Side-chain edits in an antibody Fv against a DinB family protein

The site on this DinB family protein from Bacteroidota posed a mixed chemical problem. Leucines and alanines on its helices lay near charged side chains and exposed loop backbone, so a binder had to cover nonpolar surface while accommodating polar groups otherwise served by water. All structures and binding outcomes described here were computed predictions, and none was measured in an assay.

Target sequence: MKRLLLFLATGIVLSVNAVAQQPVNWTESDRAHLLAELTRSRDELTRETKGLSEKQWNFRDSSQSWSINQVIEHLSIWELLFQREISQALVGGPQPALQQKQQPDSVKLRFLLEEQPHITTEYTKPFTFSMPMGINTGENNTQWFLKMRNESLSYLLTTGEDLRAYYLKEGRGSIHQIYISIYGHTDRHLRQIRKIKANLQYPK

Starting Fv: VH: QVQLQESGPGLVKPSETLSLTCTVSGFSMSDYSWHWVRQAPGKGLEWLGVISGRGITFYNTPFTSRLTISVDTSKNQFSLKLSSVTAADTAVYYCARFGDDMTFHWGQGTLVTVSS VL: EIVLTQSPDFQSVTPKEKVTITCRASQSVKSYLHWYQQKPDQSPKLLIKHATTLQSGIPSRFSGSGSGTDFTLTINSLEAEDAATYYCQQVLGGPYTFGQGTKLEIK

Folding the sequences together gives this model.
């Protein structure tokens, strides 16, 4: 029995030796892409919020819509929530079975590019605290967003982890794809901010 | 095959700025991260910091007030400036590329002496 | 910051003997630890990557083991050319750190 298993294990060992090469599923090109997109979305947000007056920050075109300040508050809360998701996925260790099922990055990004902001799902329902409360200035909310984003950039710049090997759960995607969610979420709300500014009643 | 070559003055006066350039061949700088490491004579290796090809930096804590790393992708170069140097900054300075196997690919190193 | 502590700092050894160098991390680095050899006036040379994987072109007398916080570099049947300083390095995350080094001399 042991010798028969050793012959089968020898065949498997040859396969394991080929797999024992350090798999590089998350490449330096992947790192560079995330760094570029997270930097771009941060810089665009900074440009859209630079120099806004109190009236511009707090303008709402209806009681059912958000001001730019409320959009930034929401964004800053989600920067923290995404960091928690990434931390939880790392604790769980690599998940080869989910890695084999990973959807392409383009599928993930397409969902985020849809014009359905604030989609309430079973994932987002428990996080009512991500609804903006208006408890801080637009300038302070922006500084908090920048703090969180810069922490994500520092981690991405220096991590040695294979970010395509870790998953929070089936269907969420890899950590790499959670970072796609981060800049995709920012881009969705950048479009929202630009629509607010385009309103004919927007101050100035 | 990565080829990294450090260059710059081998002697720098105390209180001045140490300035080095690393010239890269064989790779696009935008696809990798670029590191500086130093080693004082008879001492161990000390990681200084990193820059992405897009200019995002992270510096080791003791150097955050004195170190600037920059990149010029059009010249295939990245550089180091260390301000307010003292004799303690005398070291061999290495540049390195962080490869896809997550290991350093080192330059030859260049000695910089801080002396009057 | 993840501190790497090597042991011993220095060892004088007879050729053909087995040498063991340890590296202990202040917190888990999983398998993201590398071993380097450095001879005077040379750049560090990679020996072992990801704790256990022998780098191409490195003699098979070198091996690495461990994970988490405790790592070992082993040189089976030491040769005269192995006189050098050995460093461990973690690349789990920034700031990247090195062990203080282990100097091997030949008796």
């Amino acid at each position: 029995m042991k010798r028969l298993l050793l012959f089968l294990a020898t065949g498997i060992v040859l396969s394991v030796n080929a797999v024992a090469q350090q798999p590089v599923n998350w490449t330096e090109s992947d790192r560079a892409h995330l760094l570029a997109e997270l930097t771009r979305s941060r810089d665009e947000l900074t440009r859209e919020t630079k120099g806004l007056s109190e009236k511009q920050w707090n303008f709402r075109d209806s009681s059912q819509s958000w001001s730019i300040n409320q959009v930034i508050e929401h964004l800053s809360i989600w920067e923290l929530l995404f960091q928690r998701e990434i931390s939880q996925a790392l604790v769980g260790g690599p998940q080869p079975a989910l890695q084999q099922k990973q959807q392409p990055d383009s599928v993930k990004l397409r969902f985020l590019l849809e014009e359905q902001p604030h989609i309430t799902t079973e994932y987002t329902k428990p996080f009512t605290f991500s609804m903006p409360m208006g408890i801080n200035t637009g300038e302070n909310n922006t500084q908090w967003f920048l703090k969180m984003r810069n922490e994500s950039l520092s981690y991405l710049l220096t991590t040695g982890e294979d970010l395509r090997a870790y998953y929070l759960k089936e269907g969420r995607g890899s950590i790499h794809q959670i970072y796609i969610s981060i800049y995709g979420h920012t881009d969705r709300h950048l479009r929202q901010i630009r629509k607010i500014k385009a309103n004919l009643q927007y101050p100035k | 095959q990565v080829q990294l070559q450090e260059s710059g003055p081998g002697l720098v006066k105390p209180s001045e700025t140490l300035s080095l350039t690393c010239t890269v061949s064989g790779f696009s700088m935008s696809d990798y991260s670029w590191h500086w490491v130093r080693q004082a004579p008879g001492k161990g290796l000390e990681w200084l910091g990193v820059i992405s090809g897009r200019g995002i930096t992270f510096y080791n804590t003791p150097f955050t007030s004195r170190l600037t790393i920059s990149v010029d992708t059009s010249k295939n170069q990245f550089s180091l400036k260390l301000s307010s140097v003292t004799a303690a900054d005398t070291a061999v300075y290495y540049c390195a590329r962080f490869g896809d196997d997550m290991t350093f690919h080192w330059g030859q190193g260049t000695l910089v002496t801080v002396s009057s | 910051e993840i501190v790497l502590t090597q042991s011993p700092d220095f060892q004088s050894v007879t050729p053909k003997e087995k040498v063991t160098i340890t590296c202990r991390a202040s917190q888990s680095v999983k398998s993201y630890l590398h071993w380097y050899q450095q001879k005077p006036d040379q750049s560090p040379k990679l020996l072992i990557k990801h704790a256990t994987t022998l780098q191409s072109g490195i003699p098979s007398r070198f091996s690495g083991s461990g994970s988490g916080t405790d790592f070992t570099l082993t040189i089976n049947s030491l040769e005269a050319e192995d006189a050098a300083t050995y460093y461990c390095q973690q690349v789990l995350g920034g700031p990247y750190t090195f062990g203080q080094g282990t100097k091997l001399e030949i008796k």

Binder residues are marked HC (heavy chain) or LC (light chain), and numbering is sequential along each chain. Each variant was built on the best design so far, called the current lead, and compared with it.

The first edit was LC Y32H in CDR-L1, where the tyrosine had rested against target G160 and E161 and hydrogen-bonded to E161. The edit pushed predicted binding sharply upward, and the variant became the current lead. The histidine kept both the hydrogen bond and the packing with target E161, while HC M102 gained a contact with target W26. A smaller ring that remained polar probably fitted this loop more comfortably.

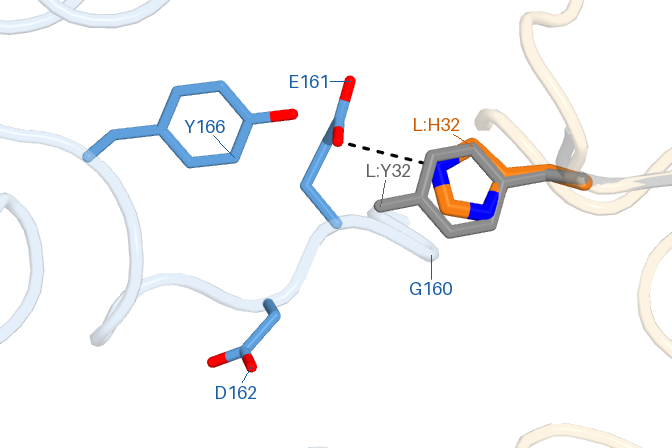
LC Y32H beside target G160, E161, D162 and Y166, with the old side chain in gray, the new one in orange and target residues in blue. Dashes in these pictures mark polar contacts in a single prediction; the text counts only contacts that most of the models share.

HC I56T put a smaller, polar residue in CDR-H2, where the isoleucine had lain against target L35. Set against the current lead, the variant was indistinguishable in predicted binding and was not kept. The threonine touched target L157 instead, so one leucine contact may simply have compensated for another.

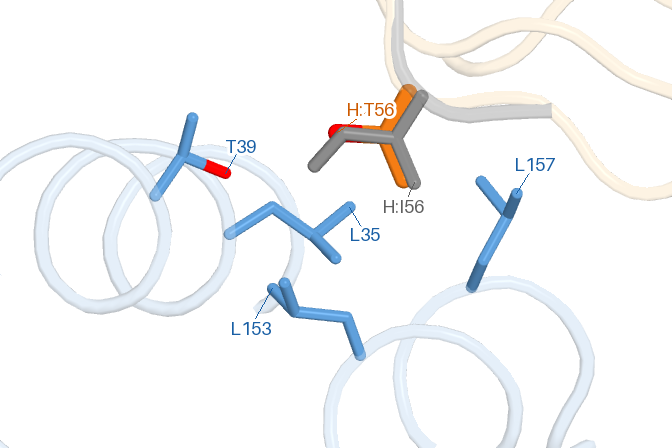
HC I56T with target L35, T39, L153 and L157.

LC H32F replaced the histidine that packed against and hydrogen-bonded to target E161. The variant's modelled grip on the target was far looser than before, and the histidine stayed. No reliable bound arrangement emerged, leaving no new contacts to interpret. Tyrosine and histidine can both donate a side-chain hydrogen bond and phenylalanine cannot, which suggested that the target glutamate needed a polar partner here.

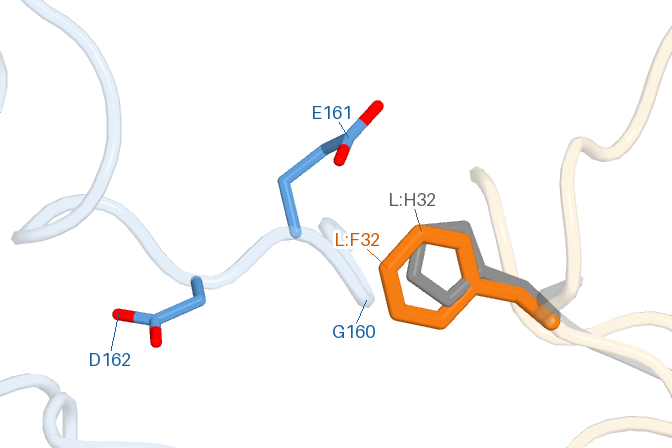
LC H32F, laid onto the earlier design's pose, with target G160, E161 and D162.

HC R54S shortened a CDR-H2 side chain that had leaned on target A36. This edit moved predicted binding upward and was carried forward. The serine still touched target A36, and nearby HC I56 exchanged its contact with target L35 for one with target T39. The arginine had formed no salt bridge, so a small neutral residue may have provided the same contact without the cost of confining a long, charged chain.

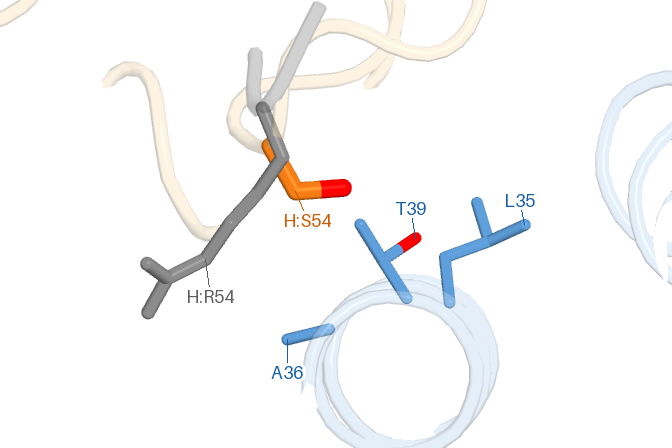
HC R54S with target L35, A36 and T39.

HC D101N removed a negative charge from a CDR-H3 position that had no persistent contact with the target. Compared with the current lead, the variant was predicted to bind about equally well, and the aspartate was retained. The asparagine found no steady partner either, so the charge here appeared to matter little.

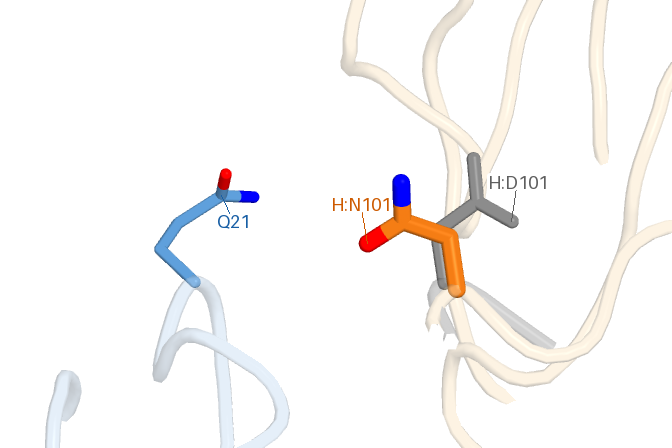
HC D101N with target Q21.

HC D31R + HC D101T replaced two aspartates: the first, in CDR-H1, had only grazed target E28, S29 and A32, and the second had no lasting contact. The variant's predicted grip was no tighter or looser than before, and neither edit was kept. The arginine hydrogen-bonded to target S29, while the threonine remained unengaged. A hydrogen bond at the rim of an interface often just replaces one to water, which may explain the lack of benefit.

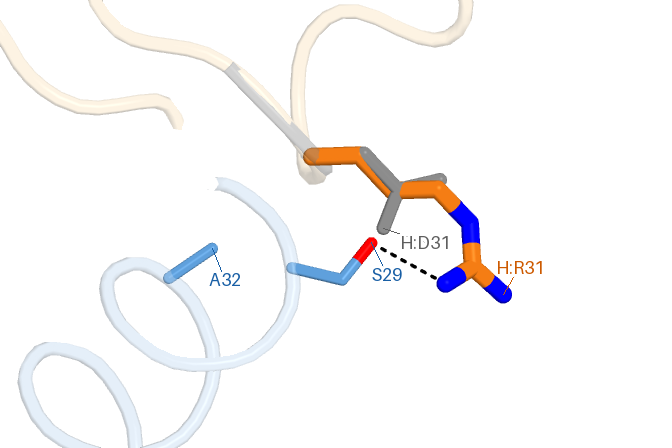
HC D31R with target S29 and A32.

HC F98H changed the CDR-H3 ring that lay against target E28. It left predicted binding essentially where it was, and the current lead stood. The histidine preserved the packing and added a hydrogen bond to target E28. That bond perhaps only repaid the cost of removing water from a more polar ring.

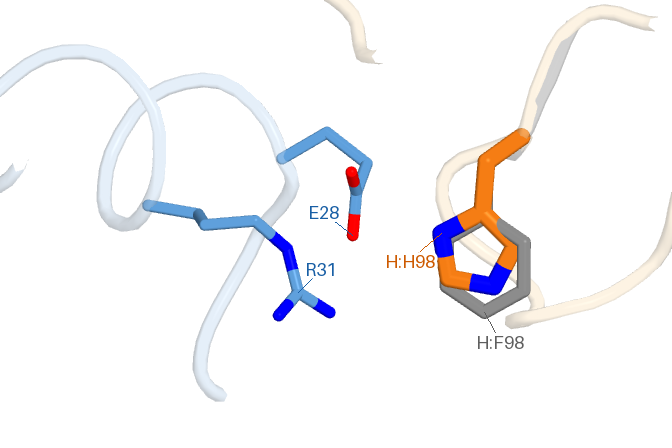
HC F98H with target E28 and R31.

LC T53W placed a large aromatic residue in CDR-L2, where the threonine had made no consistent target contact. Against the current lead, its computed binding was much the same, and it was set aside. The tryptophan merely brushed target Q21 and P23, and HC F58 lost its contact with target S154. The added bulk apparently found no pocket to fill.

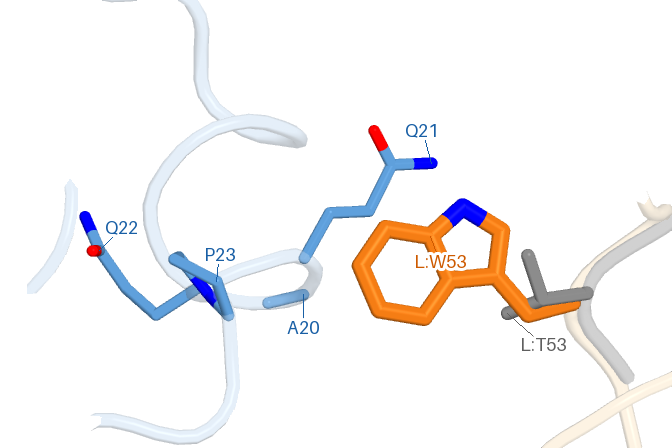
LC T53W with target A20, Q21, Q22 and P23.

HC I56V + HC F98R altered two contact points, the isoleucine having touched target T39 and L153 and the phenylalanine target E28. The variant's modelled grip was tighter than before, and it became the current lead with both edits. The valine settled against target L153 and L157. The arginine lay along target E28 and R31, formed a salt bridge with the glutamate and hydrogen-bonded to the backbone of target L157. These bonds plausibly outweighed repulsion from the nearby positive charge of target R31, and the valine may have suited the paired leucines. Neither edit was tested alone, so the gain could not be assigned to either.

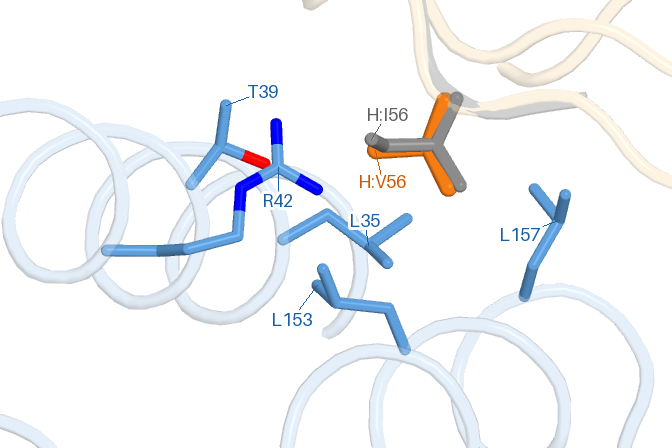
HC I56V with target L35, T39, R42, L153 and L157.

HC T103V + LC G93L changed a CDR-H3 threonine with no steady target contact and a CDR-L3 glycine that skimmed target T158 and T159. Together the edits moved predicted binding neither up nor down, and both were dropped. The valine stayed unengaged, and the leucine packed against target Y155 and T159, but the backbone hydrogen bond between LC V91 and target G160 disappeared. The new packing and the lost bond may have cancelled out.

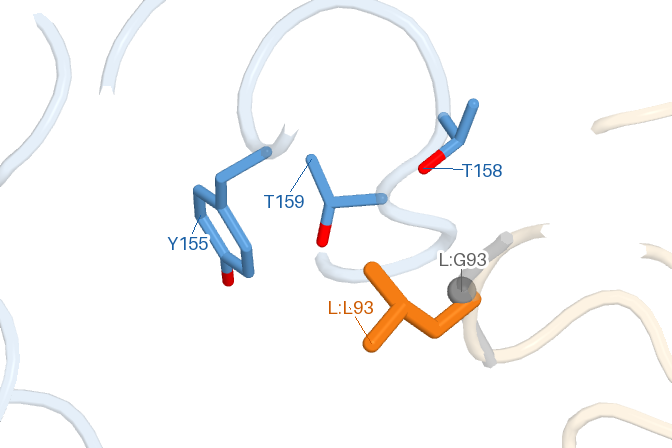
LC G93L with target Y155, T158 and T159.

LC Y96F removed the hydroxyl from a CDR-L3 tyrosine that rested on target T158 and hydrogen-bonded to its backbone. When the variant was set against the current lead, predicted binding was indistinguishable, and the tyrosine stayed. The phenylalanine kept the packing without the bond. LC H32 and LC V91 also lost their hydrogen bonds to the backbone of target G160, and LC H32 no longer packed against target E161. The contacts did not explain why these losses cost so little.

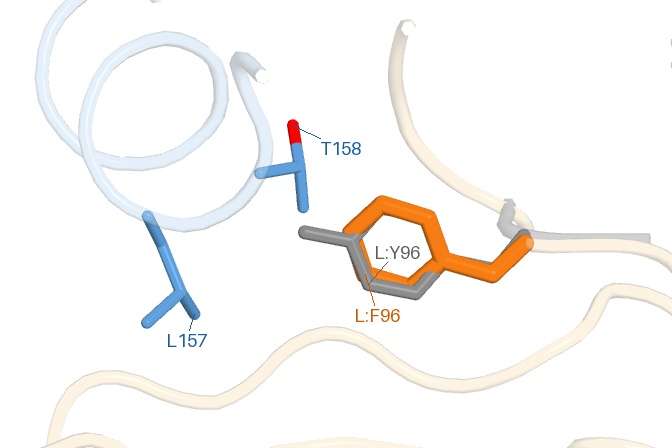
LC Y96F with target L157 and T158.

HC R98E + LC G94P reversed a charge in CDR-H3 and introduced a proline in CDR-L3. The arginine had paired with target E28, lain against target R31 and bonded to the backbone of target L157, while the glycine's backbone had hydrogen-bonded to target T158. The variant's expected grip was far looser than before, and it was discarded. It could not be placed on the target with confidence. A glutamate would probably repel target E28, and proline, which restricts the backbone and lacks an amide hydrogen, could disrupt the bond to target T158. Either edit, or both, may have been responsible.

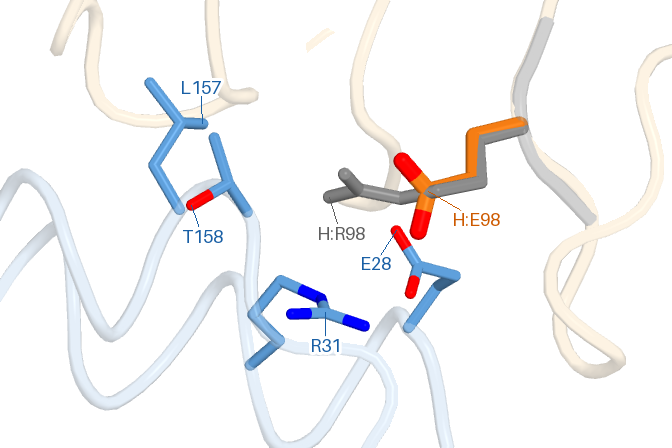
HC R98E, laid onto the earlier design's pose, with target E28, R31, L157 and T158.

HC T103V + LC G93N returned to the unengaged CDR-H3 threonine and the glycine lightly touching target T158 and T159. The pair left computed binding basically unchanged and was not adopted. The valine again had no steady partner, and the asparagine made only glancing contact with target Y155, T158 and T159. As with the leucine, a side chain at LC position 93 seemed to offer no net advantage.

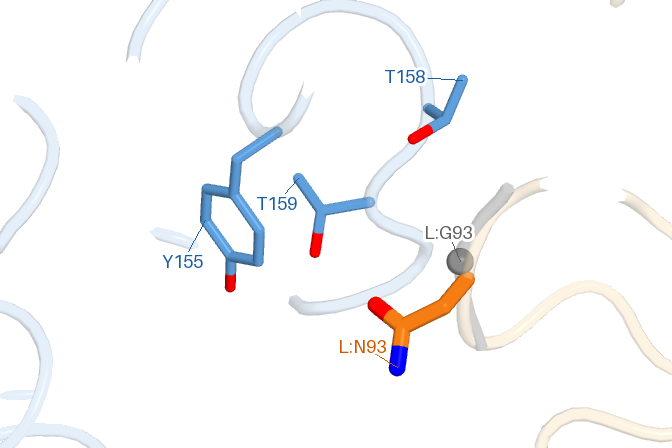
LC G93N with target Y155, T158 and T159.

HC Y32H put a smaller ring in CDR-H1, where the tyrosine had packed against target E28. Beside the current lead, the variant showed about the same predicted binding, and the tyrosine was kept. The histidine scarcely reached target E28, suggesting that this packing contributed little.

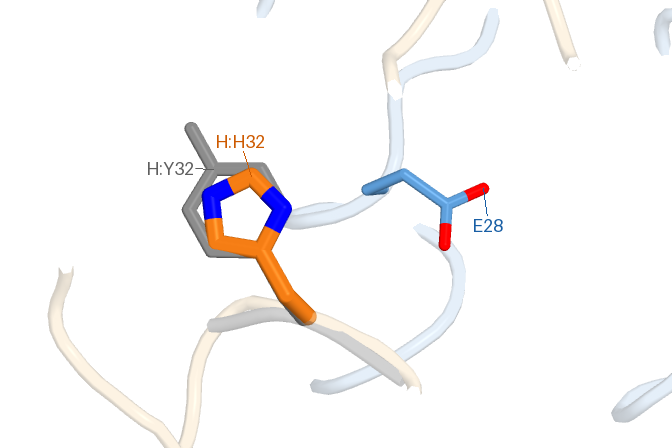
HC Y32H with target E28.

The best design overall carried LC Y32H + HC R54S + HC I56V + HC F98R. It was predicted to bind far better than the starting Fv, and its interface was modelled with confidence.

Final Fv: VH: QVQLQESGPGLVKPSETLSLTCTVSGFSMSDYSWHWVRQAPGKGLEWLGVISGSGVTFYNTPFTSRLTISVDTSKNQFSLKLSSVTAADTAVYYCARRGDDMTFHWGQGTLVTVSS VL: EIVLTQSPDFQSVTPKEKVTITCRASQSVKSHLHWYQQKPDQSPKLLIKHATTLQSGIPSRFSGSGSGTDFTLTINSLEAEDAATYYCQQVLGGPYTFGQGTKLEIK

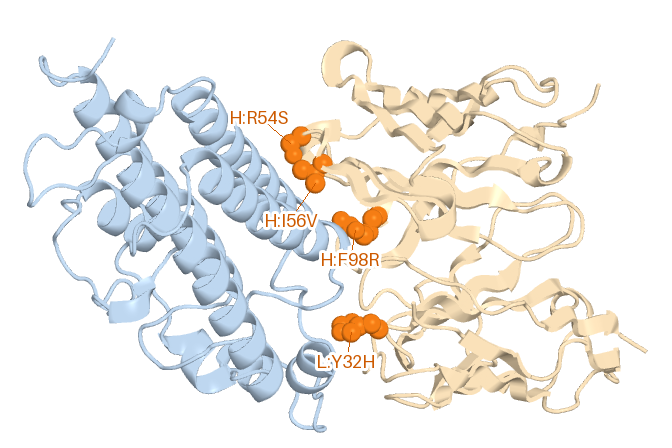
The whole final complex, with the target in pale blue, the binder in pale orange and the side chains that differ from the start as orange spheres.

Taken together, the predictions favored polar partners for the target's E161 and E28, with compact side chains along its helices. At target E161, the preferred partner was a small hydrogen-bonding ring, LC H32, alongside a salt bridge from LC K30. At target E28, the favored design offered the long, positive HC R98, with HC D100 bonding to the target backbone. The arginine's benefit was seen only together with HC V56, which joined HC V50 in covering target L157 and also touched target L153. Opposite target A36, the small, neutral HC S54 was preferred to arginine. HC F58 and LC Y96 laid aromatic rings on target T158, while the backbone of LC V91, LC L92 and LC G94 hydrogen-bonded to the target stretch from T158 to G160.

The predictions argued against a purely nonpolar ring at LC position 32, and against combining an acid at HC position 98 with proline at LC position 94. They offered no reward for the changes in bulk or charge tried at loosely engaged sites, namely HC positions 31, 101 and 103 and LC positions 53 and 93.